Biochemist: The target is large ribosomal subunit protein bL21 from Nitratidesulfovibrio vulgaris: MYAIIETGGKQFRVEEGAKIFVEKLVAEAGSEIVIDKVLMLGGGAFSVGAPYVEGAKVTAEVVEHGRGEKLIVFKKWRRNDSRKKQGHRQDFTALKIKAIQA

The starting minibinder is: PSLAEAIRHVLRIAREVGNDEFRDQVGTVFRIYRNPNGDIDDDLLAELLEEVVRKFSKDDEELRRRLEEFFEFMRREQ

Structural biologist: Every structure and outcome here is a computed prediction, not a laboratory measurement.

Biochemist: The first trial changes binder Leu44 to Glu and Glu68 to Asp. What happens?

Structural biologist: Predicted affinity falls, and the binder's placement becomes uncertain. Leu44 lies against target Tyr2, while Glu68 has no lasting contact, so replacing that hydrophobic side chain with a charge is the likelier cause.

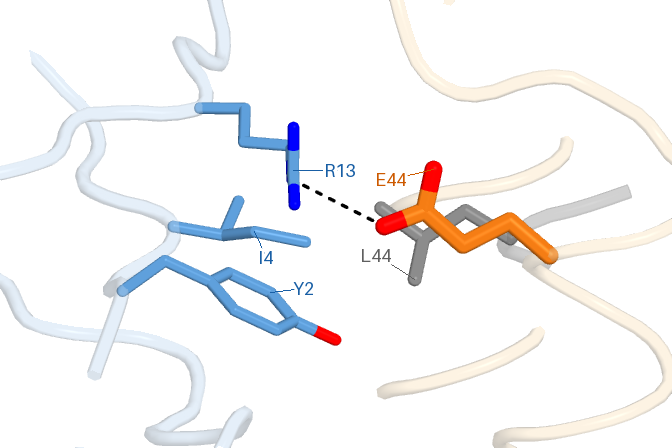
Binder Leu44 to Glu, with the old side chain gray, the new one orange and target Tyr2, Ile4 and Arg13 blue. In every panel, a dashed line is a polar contact in that particular model; the text follows the consensus of the predictions, so the two can differ.

Biochemist: What about Ile32 to Asp with Glu51 to Ile?

Structural biologist: Predicted affinity is lower, with no reliable binding mode. Ile32, in helix 2, meets target Ile4 and Leu39, plausibly poor neighbors for a carboxylate. Glu51's contact with target Phe46 could also matter.

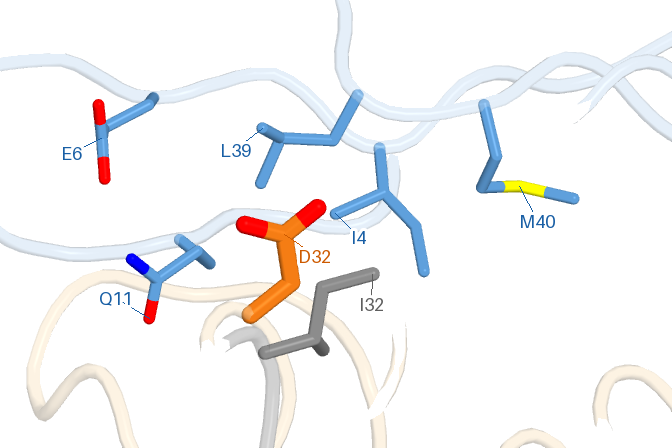
Ile32 to Asp, overlaid on the earlier pose, near target Ile4, Leu39 and Met40.

Biochemist: And Leu48 to Lys with Glu51 to Thr?

Structural biologist: This variant is predicted to bind worse and has no clear pose. Both original residues, in helix 3, touch target Phe46, and Leu48 also reaches target Met40. Burying lysine there is probably costly.

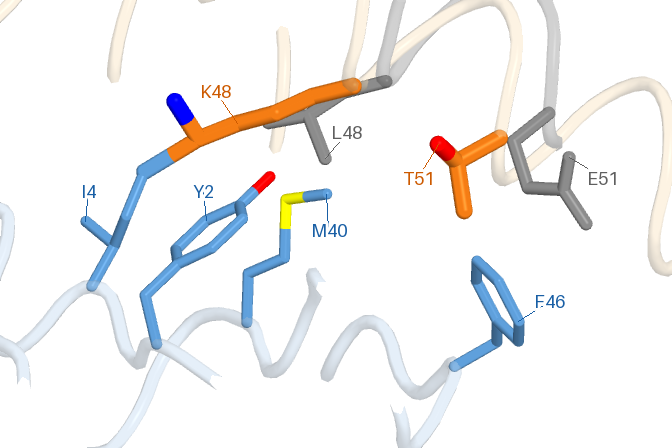
Leu48 to Lys and Glu51 to Thr, near target Met40 and Phe46.

Biochemist: Next come Asp24 to Arg, Leu44 to Phe and Glu51 to Arg.

Structural biologist: Predicted affinity rises, making this the best design so far. Phe44 extends leucine's contact with target Tyr2 to Ile4, Arg13 and Met40. Arg24 rests on target Ala50, which aspartate only grazes, and Arg51 stays against target Phe46. The ring's wider coverage may help, though the mutations arrive together.

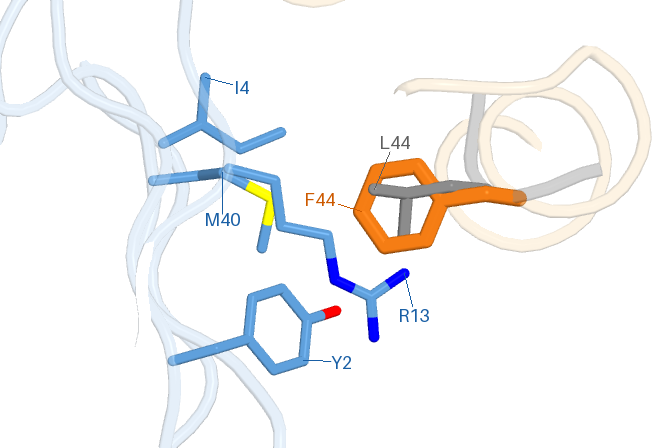
Leu44 to Phe, with target Tyr2, Ile4, Arg13 and Met40.

Biochemist: From that design, what do Phe44 to Lys and Arg51 to Trp do?

Structural biologist: They lower predicted affinity. Lys44 holds none of the ring's contacts. Trp51 keeps target Phe46 and adds Val48, and binder Glu47 and Leu48 gain contacts too, but apparently too little to compensate.

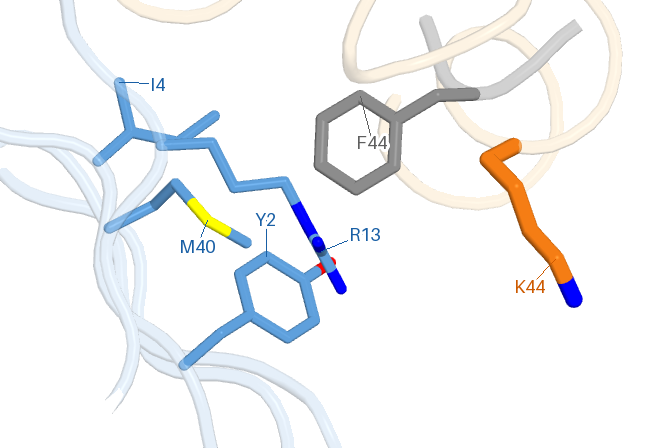
Phe44 to Lys, beside target Tyr2, Ile4, Arg13 and Met40.

Biochemist: How about Gln25 to Ser and Arg31 to Val?

Structural biologist: Predicted affinity decreases, and the pose is doubtful. Gln25 hydrogen-bonds to the backbone of target Val48, while Arg31 forms a salt bridge with target Glu6 and a hydrogen bond with Tyr52. Serine may be too short, and valine's side chain can make neither bond.

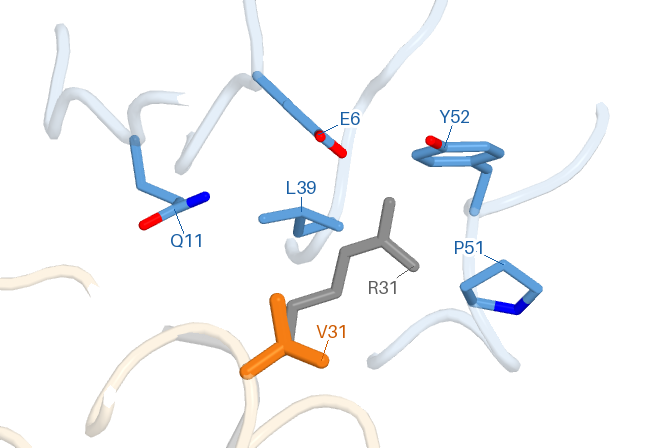
Arg31 to Val, near target Glu6, Leu39 and Tyr52.

Biochemist: Take Gln25 to Lys, Ile32 to Gly and Asn35 to Trp.

Structural biologist: Predicted affinity falls steeply, leaving no trustworthy pose. Glycine removes the side chain covering target Ile4 and Leu39 and may weaken the helix. Also at stake are Gln25's hydrogen bond and those from binder loop residue Asn35 to target Gly9 and Gln11.

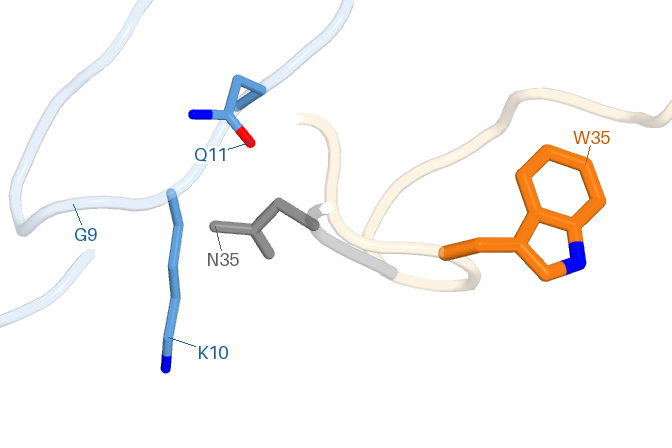
Asn35 to Trp, overlaid on the earlier pose, with target Gly9, Lys10 and Gln11.

Biochemist: What follows from Thr28 to Ser with Arg31 to Phe?

Structural biologist: The binder is predicted to bind far worse and cannot be placed reliably. Thr28 nestles against target Leu39, Val48 and Gly49, hydrogen-bonding to the Gly49 backbone. Serine lacks its methyl group, and phenylalanine cannot form Arg31's salt bridge; either loss could contribute.

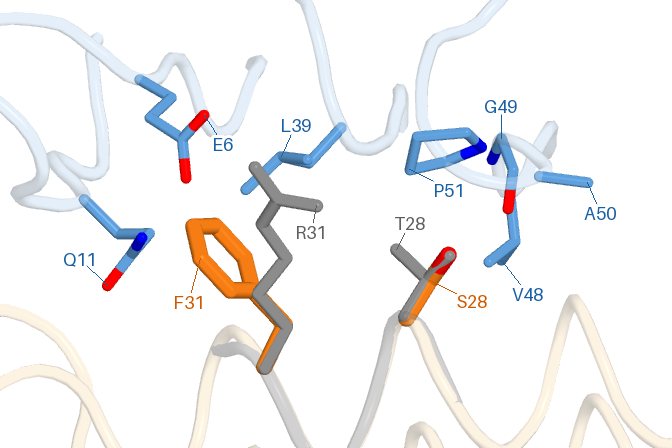
Thr28 to Ser and Arg31 to Phe, overlaid on the earlier pose, near target Glu6, Leu39, Val48 and Gly49.

Biochemist: And Asn35 to Gln with Arg51 to Ala?

Structural biologist: Predicted affinity is lower. Gln35 only brushes target Gly9, Lys10 and Gln11, losing asparagine's hydrogen bonds, and binder Asn37 leaves target Lys10. Ala51 still touches target Phe46, so I suspect the longer amide fits poorly.

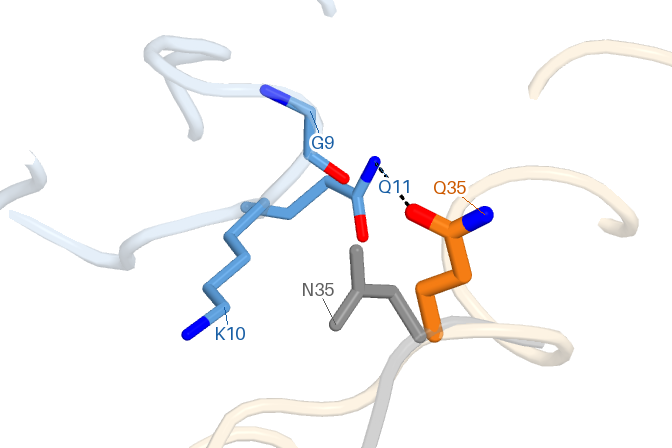
Asn35 to Gln, with target Gly9, Lys10 and Gln11.

Biochemist: Now Asn35 to Trp, Asn37 to Lys and Arg51 to His?

Structural biologist: Predicted affinity decreases. Trp35 retains only a contact with target Gly9, and Lys37 trades target Lys10 for a glancing touch on Gln11. His51 keeps target Phe46, and binder Phe56 gains target Phe46 and Val48, but the loop's lost hydrogen bonds seem to count more.

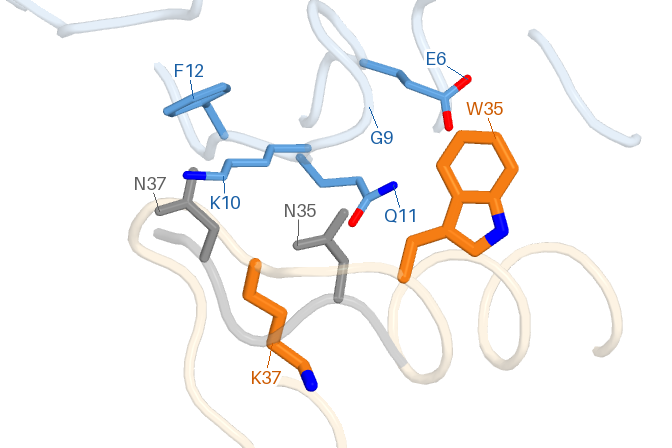
Asn35 to Trp and Asn37 to Lys, beside target Gly9, Lys10 and Gln11.

Biochemist: What of Gln25 to Met and Asn37 to Gly?

Structural biologist: Predicted affinity is about the same, so neither is kept. Met25 still touches target Val48, without the hydrogen bond. Gly37 leaves target Lys10, but it and Asn35 form backbone-to-backbone bonds with target Gln11, perhaps offsetting the losses.

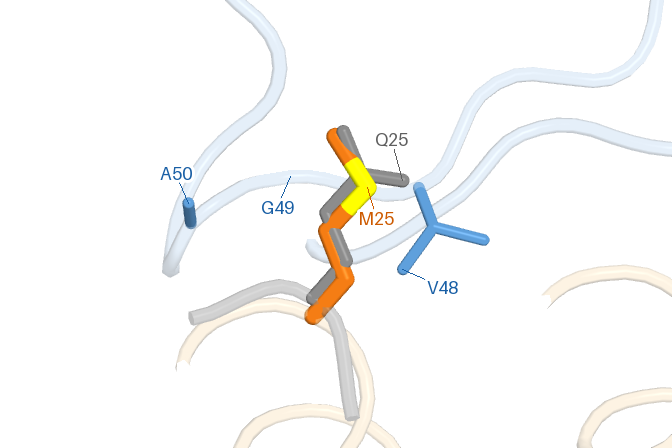
Gln25 to Met, with target Val48, Gly49 and Ala50.

Biochemist: Then Ala6 to Met, Arg24 to Asp and Glu72 to Ala?

Structural biologist: Predicted affinity hardly moves, and the best design so far stands. Binder positions 6 and 72 make no persistent target contact. Asp24 touches target Ala50 as arginine does, suggesting that Arg24 contributes little to the earlier gain.

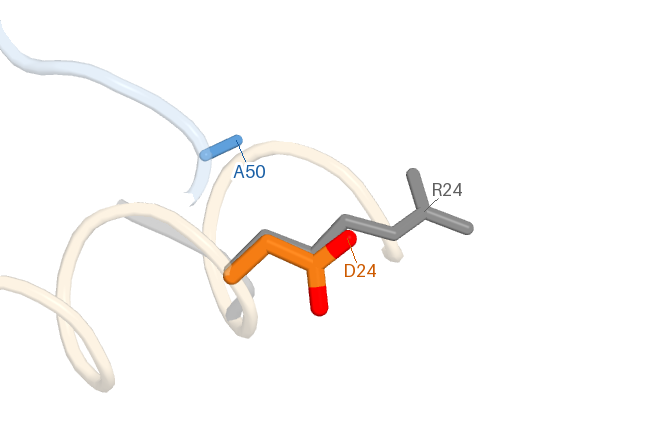
Arg24 to Asp, next to target Ala50.

Biochemist: How do Ile40 to Phe and Leu48 to Ile fare?

Structural biologist: Predicted affinity increases, and both carry forward. In the binder's loop, Phe40 keeps target Ile4 and reaches Arg13 in place of Gln11, while Ile48 preserves the contacts with target Met40 and Phe46. Binder Ile32 gains target Met40, and Asn35 bonds to the target's Gln11 backbone. The pair may give a snugger hydrophobic fit.

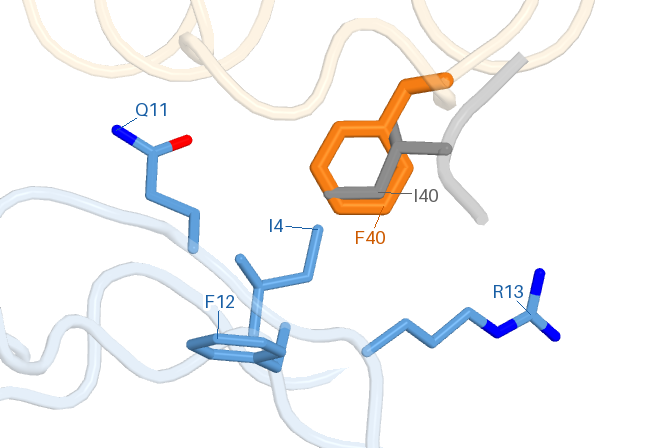
Ile40 to Phe, with target Ile4, Gln11, Phe12 and Arg13.

Biochemist: What about Glu21 to Arg and Val53 to Ala?

Structural biologist: Predicted affinity is higher, giving a new best design so far. Their own contacts don't explain it: position 21 still just skims target Ala50, and 53 has no regular partner. Elsewhere, binder Arg24 and Lys55 gain hydrogen bonds to the backbones of target Ala50 and Phe46, respectively, and binder Phe56 meets target Phe46, though Thr28 loses some packing. The effect may be indirect.

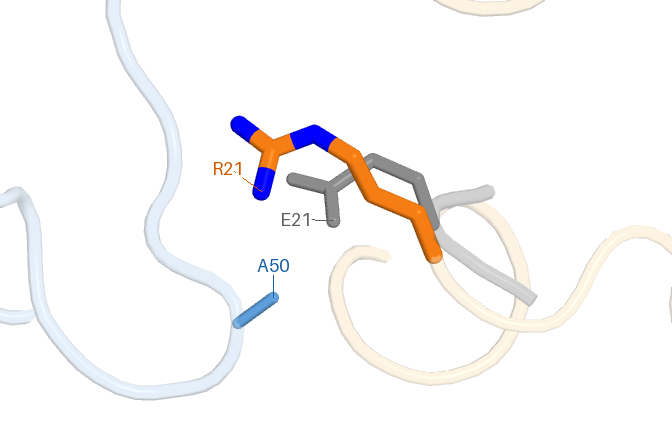
Glu21 to Arg, near target Ala50.

Biochemist: And Arg31 to Lys with Phe44 to Tyr?

Structural biologist: That pair is predicted to bind worse. Lys31 retains the salt bridge to target Glu6 and the Leu39 contact but loses the bond to Tyr52. Tyr44 hydrogen-bonds to target Tyr2 instead of packing against Tyr2 and Ile4. Either chemically modest swap could be responsible.

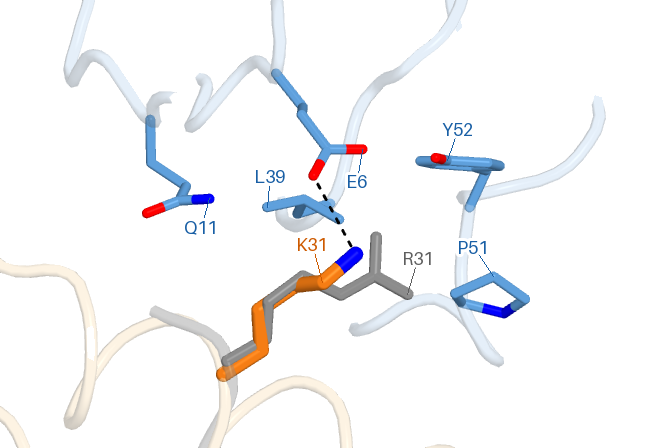
Arg31 to Lys, with target Glu6, Leu39 and Tyr52.

Biochemist: What happens with Asn35 to Asp and Val52 to Leu?

Structural biologist: Predicted affinity falls sharply. Yet Asp35 keeps its bond to target Gln11, and Leu52 still touches target Phe46 and Val48. Elsewhere, the recently gained contacts of binder Arg24, Lys55 and Phe56 disappear. Bulkier leucine may displace that target loop, or the new charge may be unfavorable.

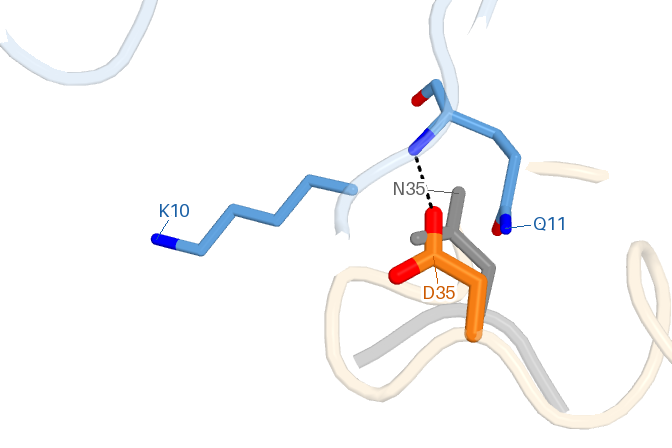
Asn35 to Asp, beside target Lys10 and Gln11.

Biochemist: Which design is best overall?

Structural biologist: The one combining Glu21 to Arg, Asp24 to Arg, Ile40 to Phe, Leu44 to Phe, Leu48 to Ile, Glu51 to Arg and Val53 to Ala. It is predicted to bind far better than the start, with a confidently modelled interface: PSLAEAIRHVLRIAREVGNDRFRRQVGTVFRIYRNPNGDFDDDFLAEILERVARKFSKDDEELRRRLEEFFEFMRREQ

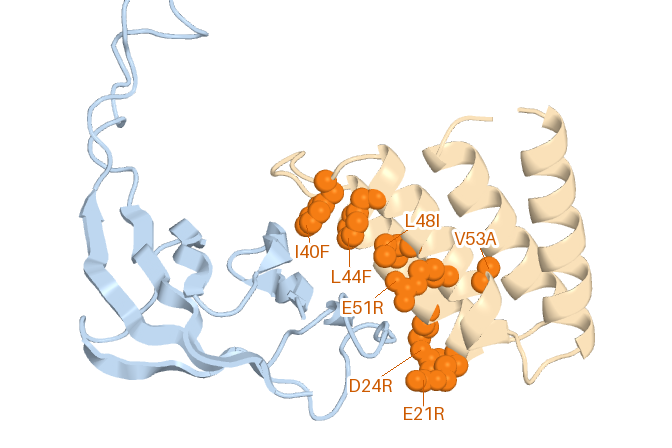
The final complex, with the target pale blue, the binder pale orange and side chains that differ from the start as orange spheres.

Biochemist: So what does this target want from a binder?

Structural biologist: The predictions favor hydrophobic cover for the target's strand residues Tyr2, Ile4, Leu39 and Met40, supplied by binder Ile32, Phe40, Phe44 and Ile48. The target's loop residues Phe46 and Val48 suit binder Val52 and Phe56.

They also favor precisely sized polar groups: binder Arg31 for target Glu6 and Tyr52, Asn35 for target Gln11, and Thr28 for the target's Gly49 backbone. Binder positions 24, 25 and 37 appear more tolerant.

Since mutations always come in groups, individual effects remain inferences, but the predictions argue against charges at binder positions 32, 44 and 48, replacing Arg31 or Asn35 even with close relatives, and possibly extra bulk at 52.